Q: The target is ribosome-recycling factor from the Microgenomates group: MDKTLQNAQKQMSQAITILREDLGTIRAGRASAALIEHVRIKVYGGSTELSLTELATISSSDAKTMVVSPFDQSIIDEIERGLTQANLGLTVSQDGQIIRVLVPPMTEERRQEFIKLAKTKTEGVHVMIRQARQEAMNQIKNKEQQSEISEDEKFRFEKEVQKITDEKTKEADDILNRKVNELVTL

The starting binder is: QLRGDTEGMTPEELARFLELSALLREIDRKLRAAGGKDPELQKQQYAAEDEQIEMLKEAARKSQ

Predicted starting complex, target first:
């Protein structure tokens, strides 16, 4: 039983790590490599997945523009697609041998777009947390059906799984709220 | 491994995904008020969760 609870907590902690990573990509100021450097790009026909920093030099040409210079020109189309598919609220365009990434002005409309994006990414992480809860609850149910634990132990373990779920869901919501507060103070 | 990424979803699929999230939030609130024991709400909870998980898996396949 300790393994069931530990595995659930591990899976939920992985979801929290993903959330921190995903919300860190949401632009809250001006152009910087940090906005896109971690983006994972499928290249060479989808057989390889690497971070943008492994595929290109990233620089800021001014406060609103980043320039992505691929080390290998043959994958420039794949890099452009990967950046566009990352759904970061940035304008991605190819300009010859480079990719320009524009950071829109922080207007009220743009701010609300970023807040909506942060909320959407957080809902994906909520699903990961709930999946881990569901797997743990199924394992507890099966152990009770196999007489490995009593009905009273089943209820105790289900309560523990729900407690961990609540704690991780609150942690995810706190991370979201911090990002939303960041966006509204710009 | 499920990453929670919605990038492969159409606008209609994303709207359904977010609708399910709102439903799950309401179901969770009702389950807490009932002391965590309501078989019909638990059944609805699992169905909605399963639909969201499948939507994320399908979105991941389309993003390959």

A: All structures and binding changes here are computed predictions, not measurements.

Q: What does p.Leu56Arg do to the binder?

A: Predicted binding is far weaker. Leu56, on the second helix, rests against target Val127, and with arginine the model cannot place the binder confidently. A long, charged side chain probably suits that hydrophobic spot poorly.

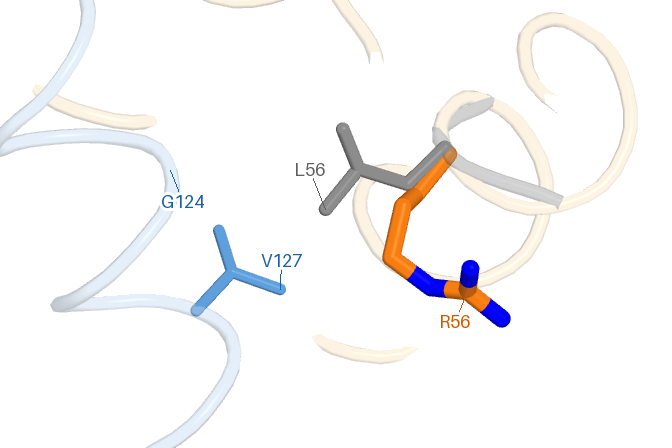
p.Leu56Arg on the earlier pose near target Gly124 and Val127, with the old side chain gray, the new orange and target residues blue. Each close-up shows one of several predicted models, with close polar atoms joined by dashes; a bond that most other predictions lack is treated as absent in the text.

Q: And p.Leu2Tyr + p.Leu56Phe?

A: This variant ranks far worse, with no reliable pose. Leu2, in the opening loop, lies against target Met128 and Gln131. Aromatic rings may be too bulky for either leucine's place, but the swaps cannot be judged separately.

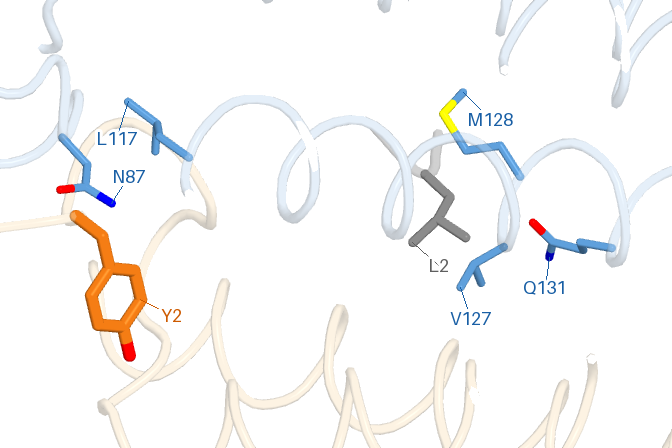
p.Leu2Tyr on the earlier pose, near target Val127, Met128 and Gln131.

Q: What about p.Ser21Asp + p.Ile53Lys?

A: The modelled interface deteriorates sharply, leaving the placement uncertain. Ser21, on the first helix, hydrogen-bonds to target Glu123, which could repel an aspartate. Lysine also puts a charge where Ile53 meets target Gln131, so either swap may be responsible.

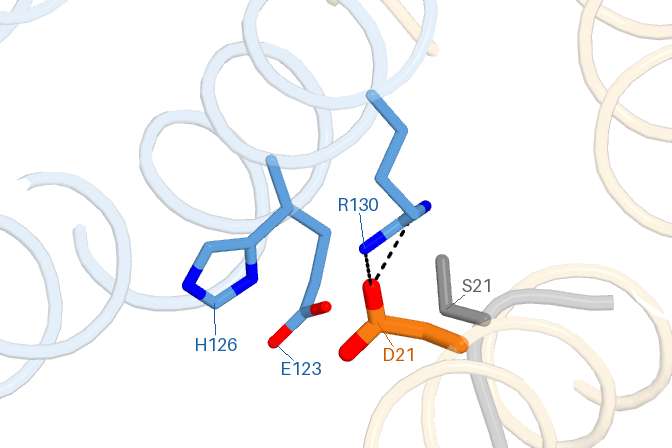
p.Ser21Asp with target Glu123, His126 and Arg130.

Q: How does p.Phe17Glu fare?

A: It is predicted to bind much worse, and no dependable pose emerges. Phe17, on the first helix, covers target Glu123, Gly124 and Val127. Glutamate gives up that hydrophobic ring and probably brings like charges together.

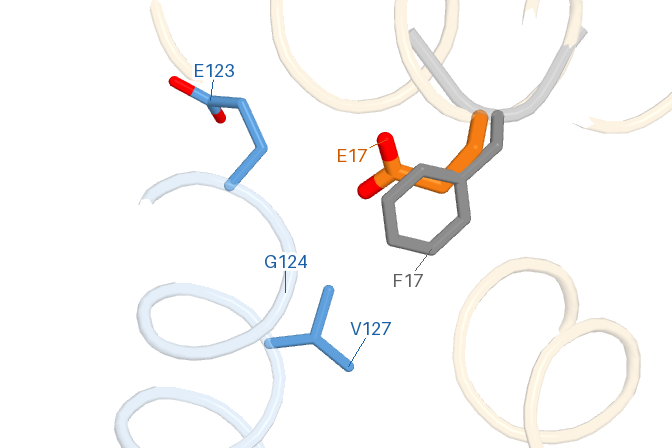
p.Phe17Glu on the earlier pose, beside target Glu123, Gly124 and Val127.

Q: What happens with p.Phe17Tyr + p.Asp28Asn?

A: The variant is far less likely to bind, by the model, which settles on no clear pose. Asp28 has no lasting target contact to lose, so suspicion falls on the altered ring.

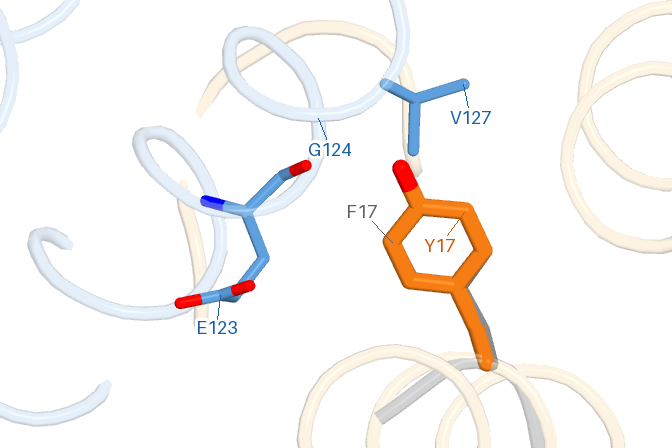
p.Phe17Tyr on the earlier pose, beside target Glu123, Gly124 and Val127.

Q: And p.Phe17Tyr alone?

A: It also ranks far worse, again without a trustworthy pose. One added hydroxyl is enough, perhaps because the ring's site against target Gly124 and Val127 cannot accommodate a polar group.

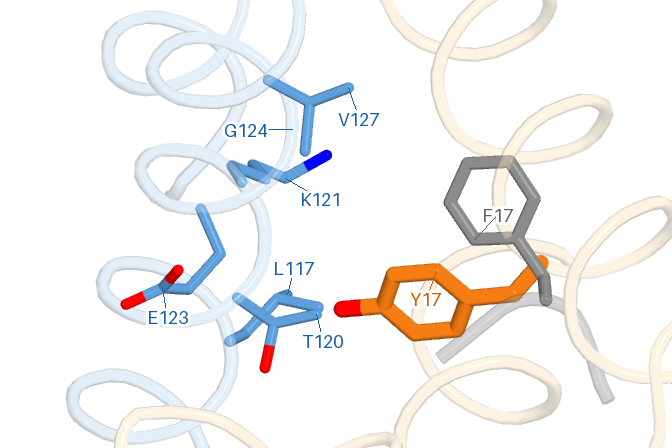
p.Phe17Tyr among target residues including Glu123, Gly124 and Val127.

Q: What does p.Arg32Lys do?

A: The modelled interface improves, making this the best design so far. Both side chains, late in the first helix, keep a positive charge just within reach of target Asp166, while binder Leu2 loses its contact with target Met128. These contacts do not explain the gain.

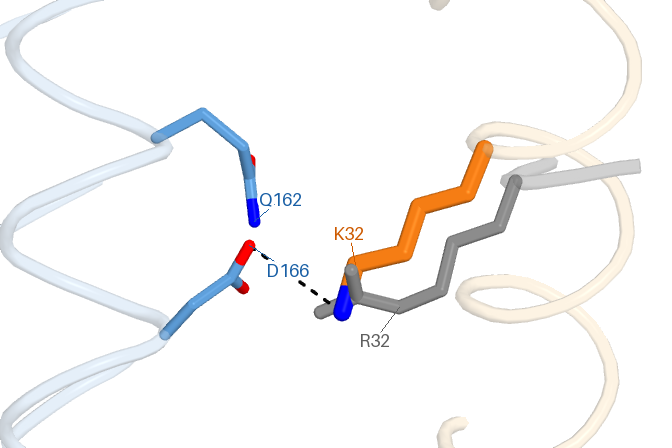
p.Arg32Lys near target Gln162 and Asp166.

Q: With Lys32 in place, what about p.Thr6Tyr?

A: Predicted binding is much weaker. Thr6, in the opening loop, sits against target Thr120, and with tyrosine the binder's position becomes uncertain. The ring may be too large for the space.

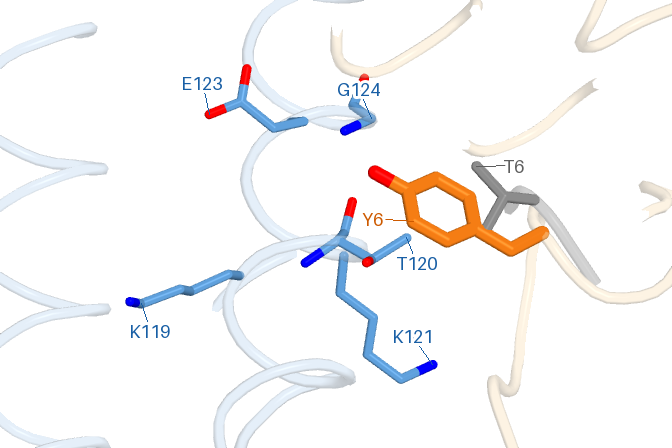
p.Thr6Tyr on the earlier pose, near target Lys119, Thr120 and Lys121.

Q: How about p.Leu56Val?

A: This ranks far below the best design so far. Leucine reaches target Val127, whereas the shorter valine keeps no consistent target contact. The lost reach plausibly matters in this design.

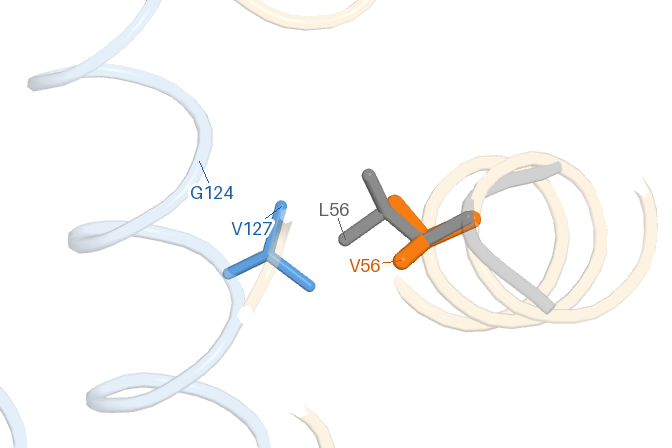
p.Leu56Val opposite target Gly124 and Val127.

Q: And p.Gly4Lys + p.Lys32Tyr?

A: The pair is predicted to bind far worse, with no convincing placement. Gly4 grazes target Gly124 and Met128, where lysine might crowd the loop, and tyrosine removes the positive charge near target Asp166. Either could contribute.

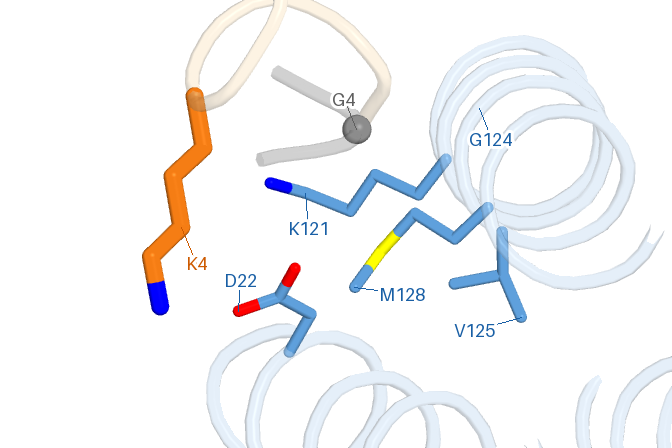
p.Gly4Lys on the earlier pose, near target Asp22, Gly124 and Met128.

Q: What comes of p.Ser21Tyr + p.Arg25Asn + p.Gln45Asp?

A: The modelled interface deteriorates badly, and the pose is unresolved. Ser21 hydrogen-bonds to target Glu123 and Arg25 forms a salt bridge with it, while Gln45 only brushes target Arg133. Replacing those partners of Glu123 is a likely cause, though no swap is isolated.

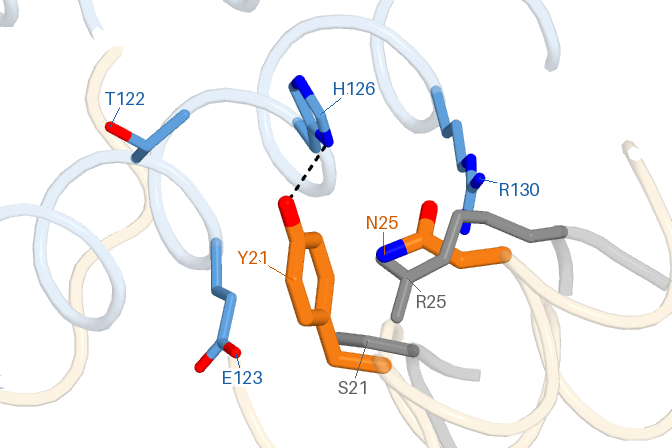
p.Ser21Tyr + p.Arg25Asn around target Glu123, His126 and Arg130.

Q: What about p.Leu18Trp + p.Lys37Arg?

A: Predicted binding is stronger, and this becomes the best design so far. On the first helix, Leu18 touches target Glu123, while tryptophan spreads across Lys119 and Thr120 as well. In the loop between the helices, Lys37 has no regular partner, but arginine lies against target Phe155. Both offer broad, flat surfaces, and either may supply the gain.

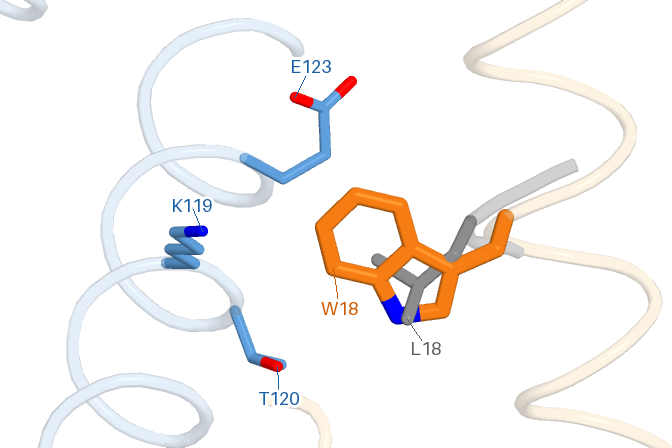
p.Leu18Trp with target Lys119, Thr120 and Glu123.

Q: On that design, what does p.Tyr46Asp + p.Asp50Thr do?

A: It ranks worse. On the second helix, Tyr46 lies against target Gln134, where aspartate offers only a backbone hydrogen bond. Thr50 hydrogen-bonds to Gln134 as Asp50 does, so losing the ring seems the likelier cost.

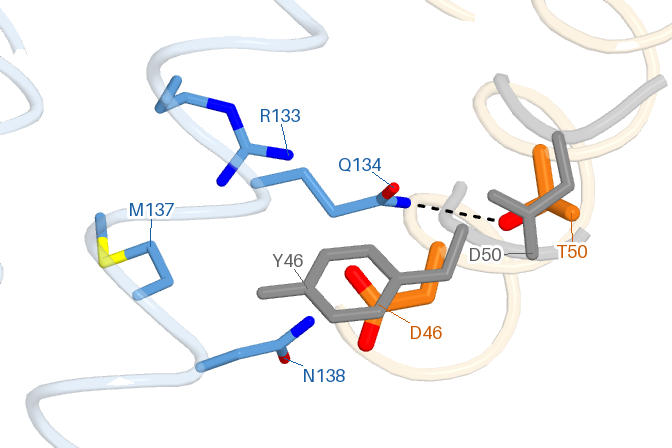
p.Tyr46Asp + p.Asp50Thr near target Arg133, Gln134 and Asn138.

Q: And p.Asp28Ser + p.Tyr46Asn + p.Gln52Asn?

A: The model finds this less likely to bind and docks it differently. Position 46 leaves target Gln134 to hydrogen-bond with target Arg30. Gln52 touches target Val127 and hydrogen-bonds to target Arg130, whereas Asn52 meets target Leu117. Position 28 shifts its faint contact from target Gln162 to Thr25. The shorter side chains may fail to hold the original arrangement.

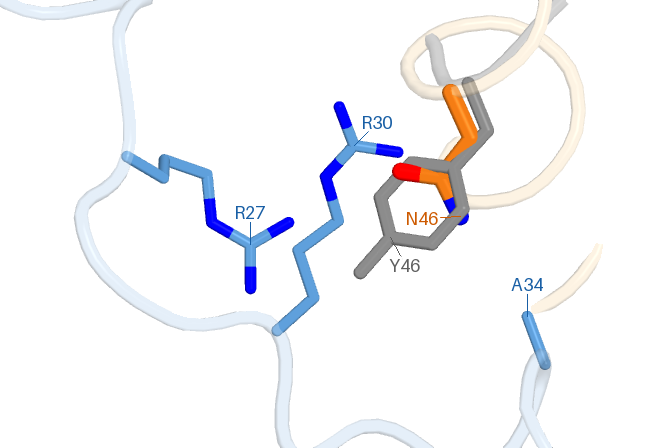
p.Tyr46Asn, with the old binder laid onto the new pose, near target Arg27, Arg30 and Ala34.

Q: How does p.Arg25Leu + p.Glu49His + p.Gln52His fare?

A: Predicted binding is far weaker, with no credible pose. Glu49 forms a salt bridge with target Arg133, hydrogen-bonds to target Gln134 and leans on target Arg130. The swaps remove that negative charge, Arg25's pairing with target Glu123 and the Gln52 amide facing Arg130, probably too much lost complementarity at once.

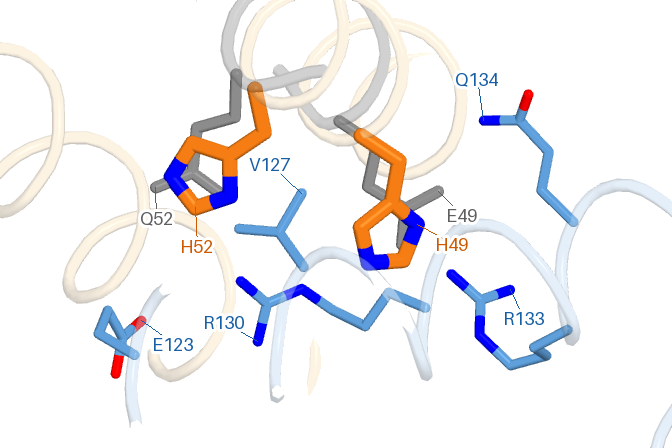
p.Glu49His + p.Gln52His on the earlier pose, near target Val127, Arg130 and Arg133.

Q: What about p.Met9Leu + p.Gln42Lys + p.Glu49Asp?

A: This is predicted to bind better and is now the best design so far. Neither residue at loop position 9 holds a target contact. On the second helix, Lys42 forms a salt bridge with target Glu158, where glutamine has no partner. Asp49 gives up the hydrogen bond to target Gln134 but pairs with Arg130 as well as Arg133.

Elsewhere, binder Tyr46 gains a hydrogen bond to target Asn138, and binder Leu2 and Gln45 settle against target Gln131 and Arg133, respectively. Binder Trp18 loses target Lys119, and binder Asp50 its hydrogen bond to Gln134. Better charge pairing plausibly explains the gain, though no single swap can claim it.

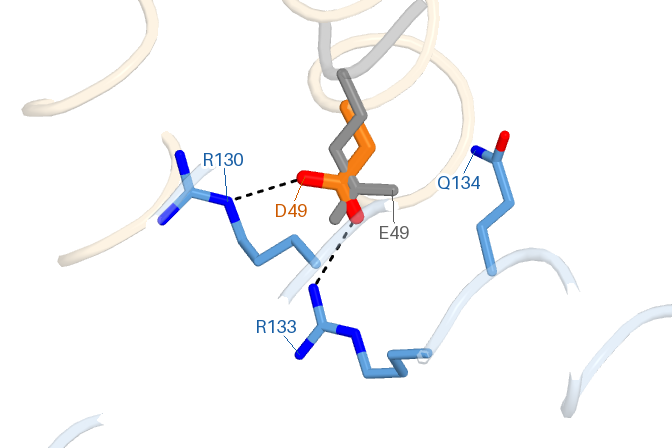
p.Glu49Asp with target Arg130, Arg133 and Gln134.

Q: From there, what does p.Asp50Thr + p.Leu56Val do?

A: It ranks about the same, so the swaps are not kept. Thr50 hydrogen-bonds to target Gln134, which Asp50 only grazes, while Val56 keeps just a faint touch on target Val127. Valine costs far more in the earlier design, so either threonine compensates or the improved interface depends less on Leu56.

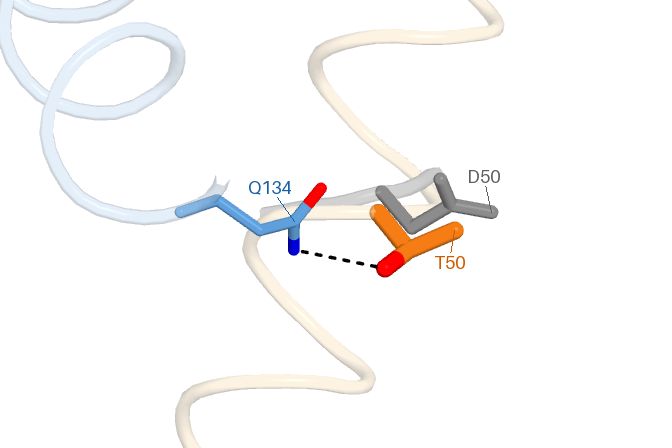
p.Asp50Thr beside target Gln134.

Q: Which design is best overall?

A: The one carrying p.Met9Leu + p.Leu18Trp + p.Arg32Lys + p.Lys37Arg + p.Gln42Lys + p.Glu49Asp. It ranks far better than the start, with a confidently predicted interface. Its sequence is: QLRGDTEGLTPEELARFWELSALLREIDRKLKAAGGRDPELKKQQYAADDEQIEMLKEAARKSQ

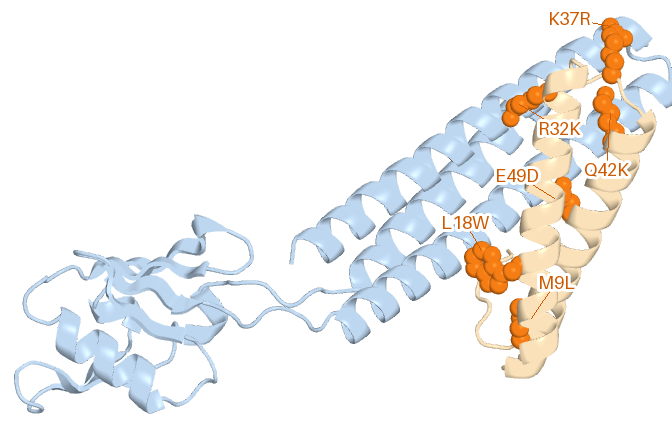
The final complex, with the target pale blue, the binder pale orange and side chains differing from the start as orange spheres.

Q: What does this target want from a binder?

A: The predictions favor hydrophobic cover for target Val127, from binder Phe17 and Leu56, with Ile53 against target Gln131. Around that, they favor matched polar groups: binder Ser21 and Arg25 for target Glu123, Asp49 for target Arg130 and Arg133, Gln52 for target Arg130, Lys42 for target Glu158, and Lys32, which forms a salt bridge in the final model, for target Asp166. Broad side chains appear to suit target Thr120 and Glu123 (binder Trp18), Phe155 (binder Arg37), and Gln134 and Asn138 (binder Tyr46), though these, like many of the polar positions, change only alongside others.

The predictions most clearly disfavor glutamate or tyrosine at binder position 17, arginine at 56 and tyrosine at 6. Shortening Leu56 is risky, depending on the rest of the design, and combinations that replace Tyr46 or the partners of target Glu123 consistently rank worse.